# Shaping a minibinder against an Enterobacterales recombinase

The target is a recombinase from Enterobacterales, or possibly one domain of it.

Target sequence: MTKYTDAALLTADRCQGMDRPDVKKVWAYTIQELNAYDEGCPRNAFIGLCEEGMVKGIPSGCYGLRKDNKNKGYAVAAANLIMSGHEVDNNAIWQQVTSGYVQPHDQVNIVIALYDAGLLQHGSMAEK

The starting binder has 64 residues: MKLTVLRKEDDYRIVRIEEDKGRERYVLAERISPDIFSFVDRGFRYIYRAEGDRLVLVAVEPAQ

Structure prediction before any mutation:
């Protein structure tokens, strides 16, 4: 776990029960509390999961990501791999979800931390 | 209320709180002295002494 996985767990907790949480603002405040830089890759990985409804307690929707955000794509693909039950190794997951040698910046670590915490869910939009 | 320490840093710990009638909570417990950590939850300050990998409750007081 890292400061960015800490931020994911804390932000998920702080956004619970809100109809339209300002996920980006809560993340920024949380990162500041952890005395870390608000790096785009881990932030967008977390927000991307939220947009797809894959974080328990945070409704799906638009939380400010550009439609072509690659870190959202990496995080969602990693979440699907982990929830399939056959892959939990960080490096193996990262190699499968990237189309080339892209340097990781906690994208998969965030997904693993949320999964281990029981906060990860399939991106169903049925009740939305 | 059950506490689990998920991660340790020099100045804080990430703590999972399990409640009988609630969802699991995740809080930031801040170091306030060499072996004392605290967090505020729902209007109360919880004060713990760190003993290895465990947190032992010392006091609970209203948050000001």
């Amino acid at each position: 776990m890292t400061k960015y996985t800490d931020a994911a767990l804390l932000t998920a907790d702080r956004c619970q029960g809100m109809d339209r949480p300002d996920v980006k603002k809560v993340w920024a405040y949380t990162i500041q509390e952890l005395n870390a830089y608000d790096e785009g890759c881990p932030r967008n990985a977390f927000i991307g999961l939220c947009e797809e409804g894959m974080v328990k307690g945070i409704p799906s929707g638009c939380y400010g990501l550009r439609k072509d955000n690659k870190n959202k794509g990496y995080a969602v693909a990693a979440a699907n791999l982990i929830m399939s039950g056959h892959e939990v190794d960080n490096n193996a997951i990262w190699q499968q979800v990237t189309s080339g040698y892209v340097q990781p910046h906690d994208q998969v670590n965030i997904v693993i931390a949320l999964y281990d915490a029981g906060l990860l869910q399939h991106g169903s939009m049925a009740e939305k | 209320m059950k506490l689990t320490v998920l991660r340790k840093e020099d100045d804080y710990r990430i703590v999972r709180i399990e409640e009988d009638k609630g969802r699991e909570r995740y809080v930031l417990a801040e170091r306030i002295s060499p072996d004392i950590f605290s967090f505020v939850d729902r209007g109360f300050r919880y004060i713990y002494r760190a003993e290895g990998d465990r947190l032992v409750l010392v006091a609970v007081e209203p948050a000001q």

The site is largely helical. It combines the target's acidic Asp6, Asp13 and Glu33 with its nonpolar Leu9, Leu10, Leu34 and Ala117, alongside the amino terminus and the loop residues Asn35 and Leu119. The binder faces it mainly with its first three strands.

All structures and binding effects here are predicted by a model, not measured in experiments. Each mutant carries replacements in the binder and is compared with the template, the best design up to that point.

## Mutant 1

What follows from changing arginine 7 to leucine in strand 1 and arginine 25 to tyrosine in strand 3?

Result: The mutant scores far below the template and has no reliable pose. In the template, Arg7 forms a salt bridge with target Asp6, and Arg25 with target Asp13. Neutral replacements cannot pair with these charges, a likely cost, though their effects are not separated.

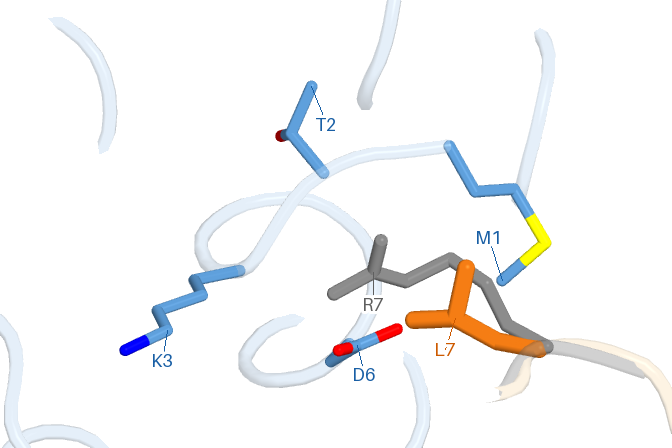
Arginine 7 (gray) to leucine (orange), overlaid on the template's pose, with target Met1, Thr2, Lys3 and Asp6 in blue. Only one of the repeated predictions is pictured each time, with dashes for its possible hydrogen bonds; the discussion ignores those that don't recur across predictions.

## Mutant 2

How does the binder fare with isoleucine 14 to lysine in strand 2 and tyrosine 26 to lysine in strand 3?

Result: It is predicted to bind far worse, and its placement is uncertain. Ile14 rests against target Asp6 and Leu10, while Tyr26 covers target Leu9, Ala117 and Leu119. Charged lysines probably suit these mostly nonpolar surroundings poorly.

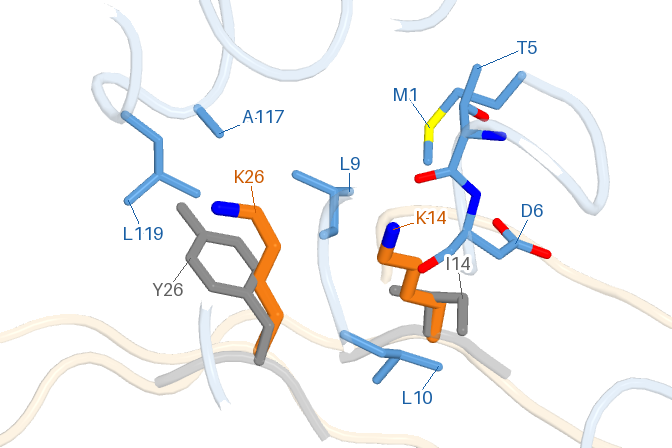
Tyrosine 26 and isoleucine 14 to lysine, overlaid on the template's pose near target Asp6, Leu9, Leu10 and Ala117.

## Mutant 3

Where does isoleucine 14 to arginine rank when joined by arginine 23 to serine, in a loop?

Result: Far lower, with no dependable pose. Serine cannot keep Arg23's salt bridge to target Asp13, and the new arginine brings bulk and charge beside target Leu10. Either replacement could be responsible.

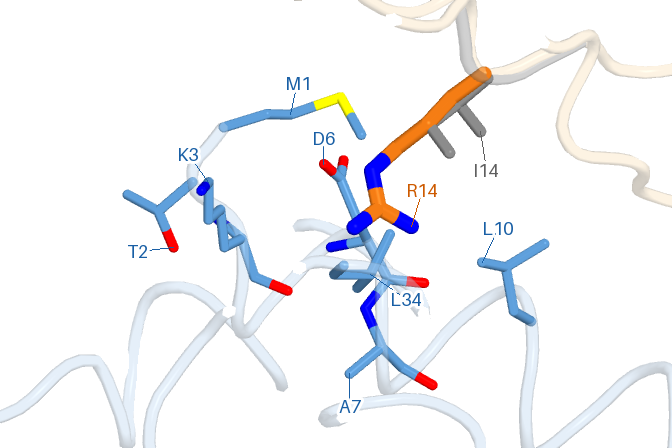
Isoleucine 14 to arginine, overlaid on the template's pose near target Asp6, Leu10 and Leu34.

## Mutant 4

What does isoleucine 14 to leucine do on its own?

Result: This mutant scores far above the template and takes its place. Leucine meets target Asp6 and Leu10, just as isoleucine does. Elsewhere, Glu9 gains contact with target Lys3, Leu6 eases away from target Met1, and Tyr26 loses its hydrogen bond to target Ala117 and its contact with target Leu119. These shifts do not clearly explain the gain; leucine, branching farther from the backbone, may simply fit better.

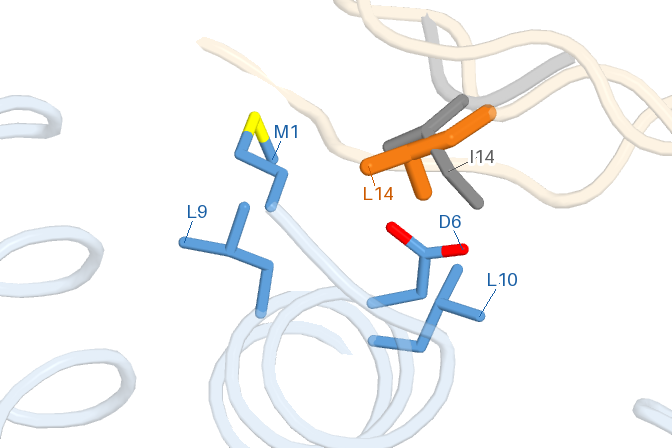
Isoleucine 14 to leucine, with target Met1, Asp6, Leu9 and Leu10.

## Mutant 5

What is the effect of glutamate 30 to lysine in strand 3, together with arginine 54 to aspartate in strand 6?

Result: The mutant ranks higher, and both replacements carry forward. Glu30 lies near the like charge of target Glu33, whereas Lys30 only grazes that residue. Position 54 has no lasting target contact before or after. Relief of repulsion is the likelier explanation, though it is not tested alone.

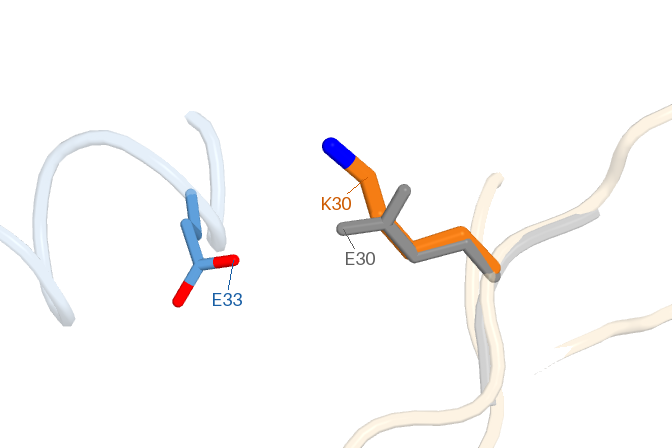
Glutamate 30 to lysine, beside target Glu33.

## Mutant 6

How does tyrosine 12 to arginine, in strand 2, compare with the template?

Result: Predicted binding is far worse. Tyr12 hydrogen-bonds to target Asp6 and lies against target Asp6 and Leu34. Arginine instead bonds to the backbone of target Glu33 and Leu34 and reaches target Asn35. These new contacts apparently cannot make up for losing the ring and its bond to Asp6.

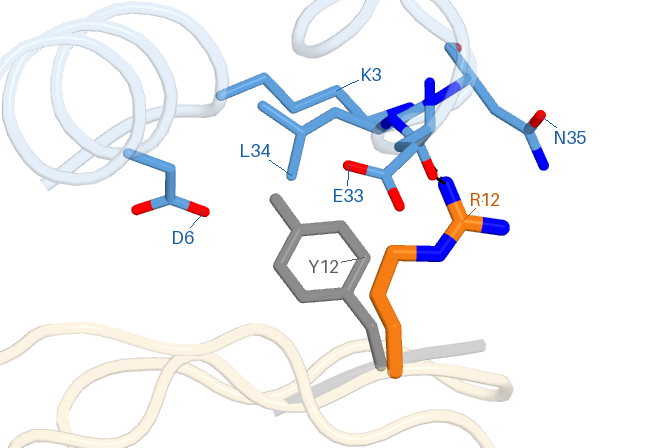
Tyrosine 12 to arginine, with target Asp6, Glu33, Leu34 and Asn35.

## Mutant 7

And what of tyrosine 12 to valine?

Result: It ranks far lower, and the model cannot place it with confidence. Valine is nonpolar but short and has no hydroxyl, so it probably cannot span target Asp6 and Leu34 as tyrosine does.

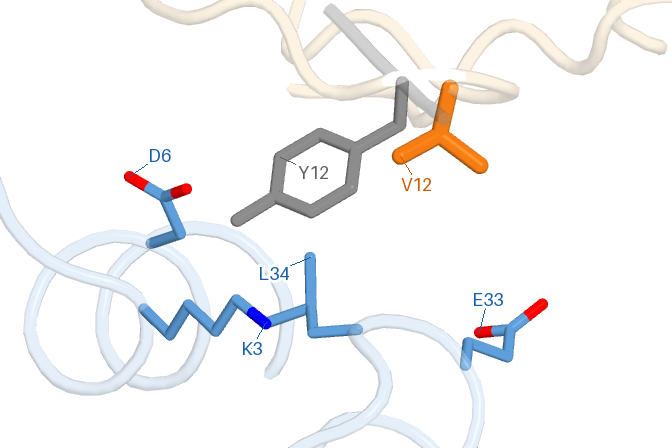
Tyrosine 12 to valine, with target Lys3, Asp6, Glu33 and Leu34.

## Mutant 8

What happens when arginine 7 to tyrosine accompanies tyrosine 26 to serine?

Result: The pair scores far below the template, without a settled pose. Tyrosine lacks the charge for Arg7's salt bridge to target Asp6, and serine seems too small to cover target Leu9 and Ala117. Each one's share is unknown.

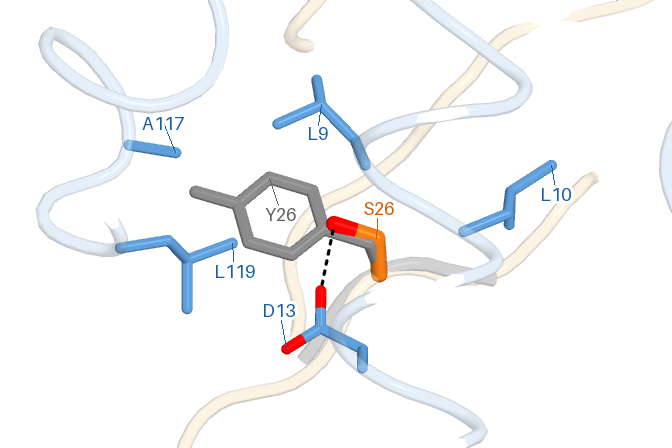
Tyrosine 26 to serine, with target Leu9, Asp13, Ala117 and Leu119.

## Mutant 9

How does leucine 28 to arginine, in strand 3, fare?

Result: The mutant is predicted to bind far worse. Leu28 nestles among target Leu10, Glu33 and Leu34. With arginine, the binder adopts a different pose, in which this side chain pairs with target Asp13. The original niche appears to need a nonpolar occupant, despite the nearby acid.

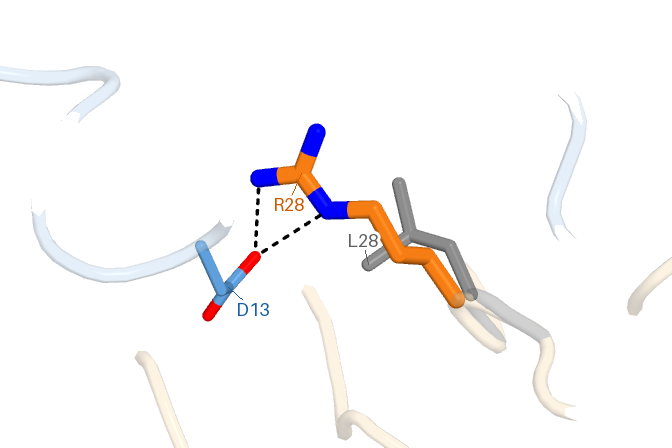
Leucine 28 to arginine beside target Asp13, with the template overlaid on the mutant's pose.

## Mutant 10

Where does lysine 30 to glutamine rank?

Result: About level with the template, which keeps lysine. Both side chains only brush target Glu33. This suggests that avoiding a negative charge here matters more than supplying a positive one.

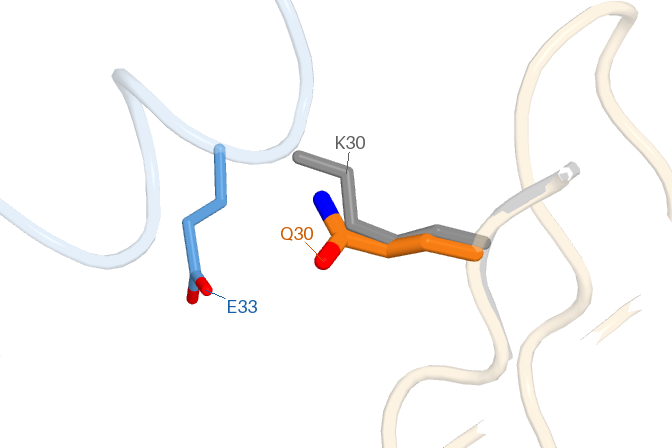
Lysine 30 to glutamine, beside target Glu33.

## Mutant 11

What comes of leucine 14 to tyrosine?

Result: The mutant ranks far lower and lacks a reliable pose. Leu14 fits against target Asp6 and Leu10, where a large, rigid ring probably has too little room.

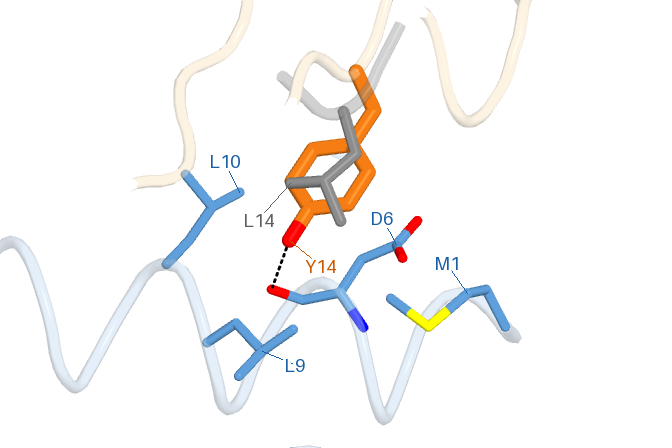
Leucine 14 to tyrosine, with target Met1, Asp6, Leu9 and Leu10.

## Mutant 12

How do tyrosine 12 to glutamate and arginine 25 to asparagine perform together?

Result: They score far below the template, leaving the pose uncertain. Glutamate would put a negative charge where Tyr12 bonds to target Asp6, and asparagine cannot maintain Arg25's salt bridge to target Asp13. Both plausibly hurt on this acidic surface.

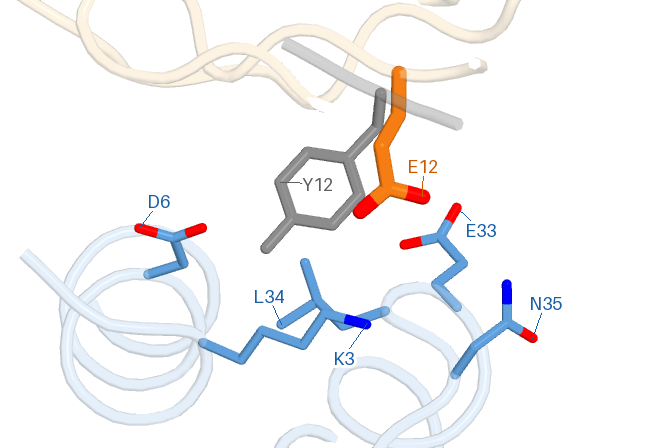
Tyrosine 12 to glutamate, with target Asp6, Glu33, Leu34 and Asn35.

## Mutant 13

What about tyrosine 12 to isoleucine with arginine 23 to asparagine?

Result: Binding is predicted to be far worse, with no clear placement. Isoleucine cannot hydrogen-bond to target Asp6 as tyrosine does, and asparagine gives up the charge pairing with target Asp13. Given mutant 7, losing Tyr12 might be enough by itself.

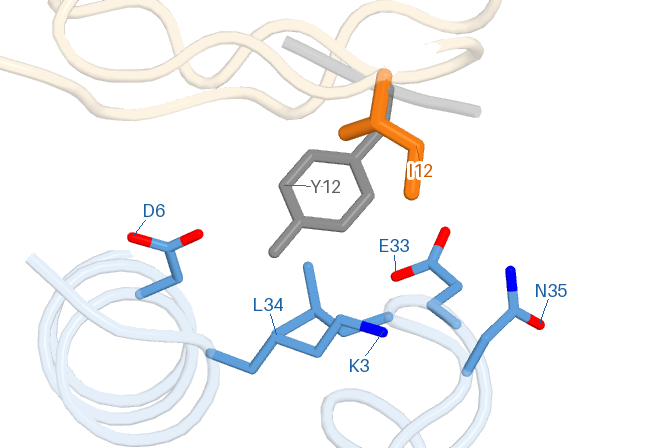
Tyrosine 12 to isoleucine, with target Asp6, Glu33, Leu34 and Asn35.

## Mutant 14

How does leucine 14 to valine fare alongside aspartate 35 to arginine, in a loop?

Result: The mutant ranks lower. Valine still touches target Asp6 but no longer reaches target Leu10, while binder position 35 makes no consistent contact in either form. The shorter side chain at 14 is the more likely cause.

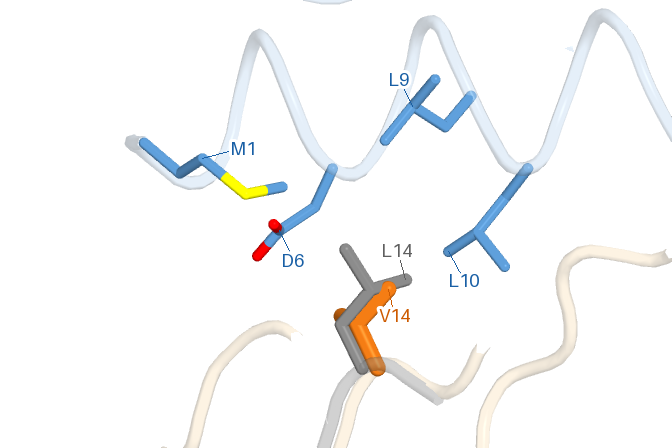
Leucine 14 to valine, with target Met1, Asp6, Leu9 and Leu10.

## Mutant 15

What follows from valine 27 to leucine in strand 3 and arginine 42 to glutamate in a loop?

Result: The mutant scores above the template and succeeds it, with both replacements kept. Val27 grazes target Leu10, and Leu27 lightly touches target Asp13 as well. Position 42 has no sustained target contact either way. Such faint contacts do not explain the gain or show which replacement provides it.

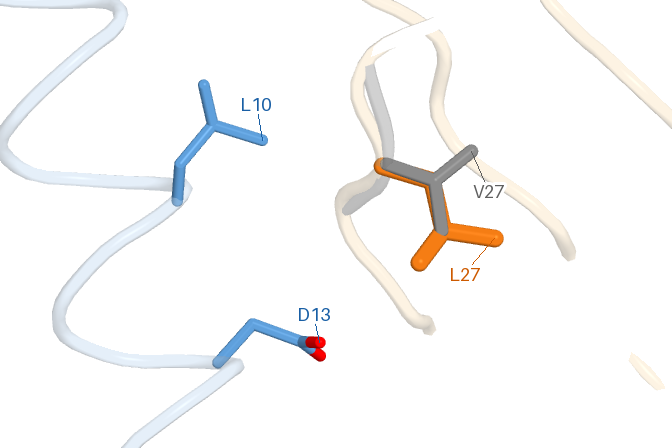
Valine 27 to leucine, with target Leu10 and Asp13.

## Mutant 16

What does tyrosine 26 to valine do?

Result: It is predicted to bind worse. In this template, Tyr26 lies against target Leu9, Ala117 and Leu119. Valine touches target Leu9 and Leu10 and preserves the hydrogen bond from the binder's backbone to target Asp13. Its failure to reach target Ala117 and Leu119 probably accounts for the drop.

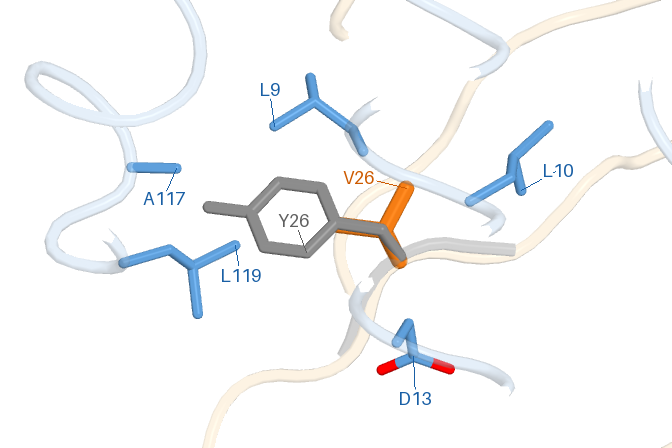
Tyrosine 26 to valine, with target Leu9, Leu10, Asp13, Ala117 and Leu119.

## Mutant 17

Where do leucine 6 to tyrosine in strand 1 and aspartate 11 to serine in a loop leave the design?

Result: It ranks far lower, and no trustworthy pose emerges. The binder's Leu6 only skims target Met1, as its Asp11 does target Asn35. These marginal contacts leave so large a fall unexplained.

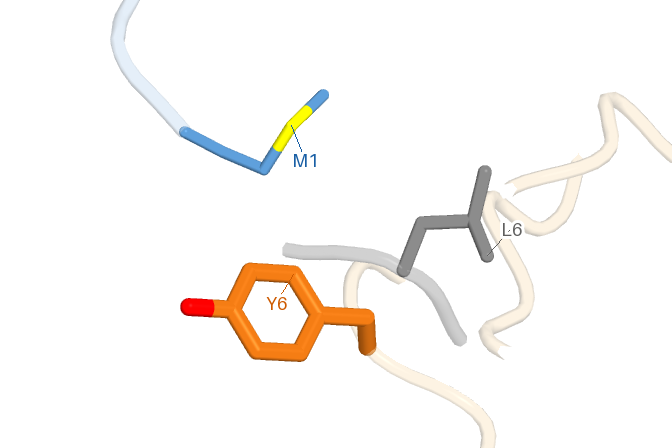
Leucine 6 to tyrosine, beside target Met1.

## Mutant 18

What is the effect of tyrosine 26 to arginine, combined with valine 58 to alanine in strand 6?

Result: The mutant scores far below the template. The pose shifts, and position 26 trades its nonpolar contacts for a backbone-to-backbone hydrogen bond with target Asp116. Binder Arg7, Glu9 and Leu14 lose touch with target Thr2, Lys3 and Asp6, respectively. Position 58 has no regular target contact, so charge at 26 is the likelier cause, though an effect on the fold is possible.

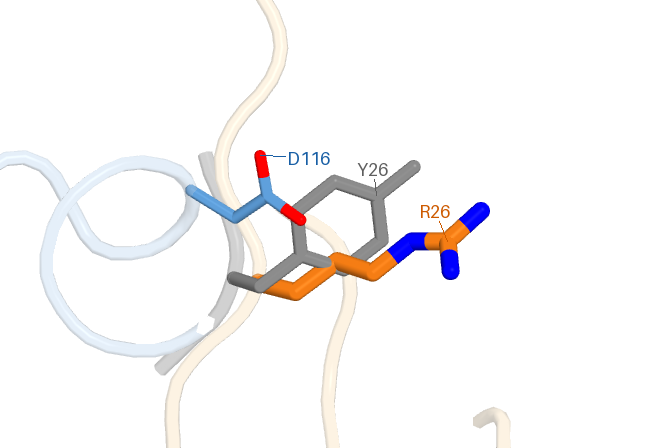
Tyrosine 26 to arginine beside target Asp116, with the template overlaid on the mutant's pose.

## Mutant 19

How does leucine 27 to methionine with lysine 30 to glutamine compare?

Result: It ranks about the same, and the template stays. Methionine, like leucine, only brushes target Leu10 and Asp13. In this template Lys30 forms a salt bridge with target Glu33, which glutamine gives up. That bridge seems to add little, unless methionine offsets its loss.

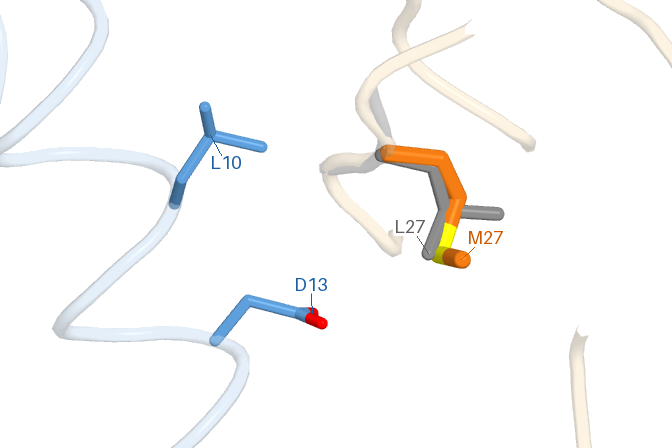
Leucine 27 to methionine, with target Leu10 and Asp13.

## The best design

Mutant 15 is the best overall, ranking far higher than the start, with a confidently predicted interface. It carries isoleucine 14 to leucine, valine 27 to leucine, glutamate 30 to lysine, arginine 42 to glutamate and arginine 54 to aspartate.

Final sequence: MKLTVLRKEDDYRLVRIEEDKGRERYLLAKRISPDIFSFVDEGFRYIYRAEGDDLVLVAVEPAQ

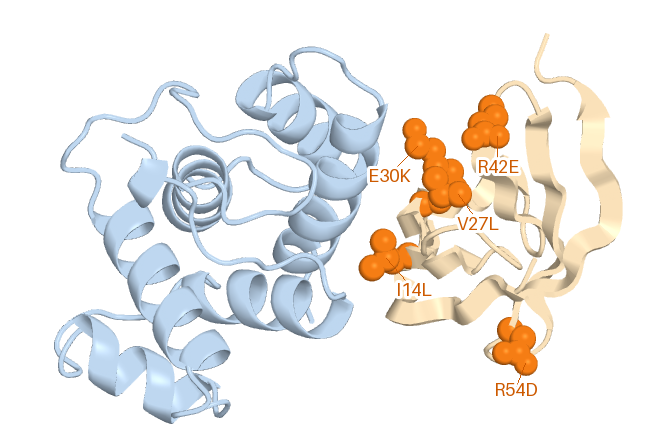
The whole final complex, with the target pale blue, the binder pale orange and side chains that differ from the start as orange spheres.

## What this target wants from a binder

The predictions favor a nonpolar center covering the target's leucines. Single replacements give the clearest evidence, supporting binder Tyr12 across target Asp6 and Leu34, Leu14 against target Asp6 and Leu10, Tyr26 over target Leu9, Ala117 and Leu119, and Leu28 between target Leu10 and Leu34. Shape appears to matter too, since leucine ranks far above its isomer at position 14.

Around that center, the favored design pairs Arg7 with target Asp6 and Arg25 with target Asp13, although neither arginine is replaced alone. Glu9 rests against target Lys3. Lysine or glutamine serves at position 30, and position 27 appears to accept leucine or methionine.

The predictions argue against charged side chains at binder positions 12, 14, 26 and 28, smaller ones in place of either tyrosine, a ring or a shorter side chain at 14, and probably an acid facing target Glu33.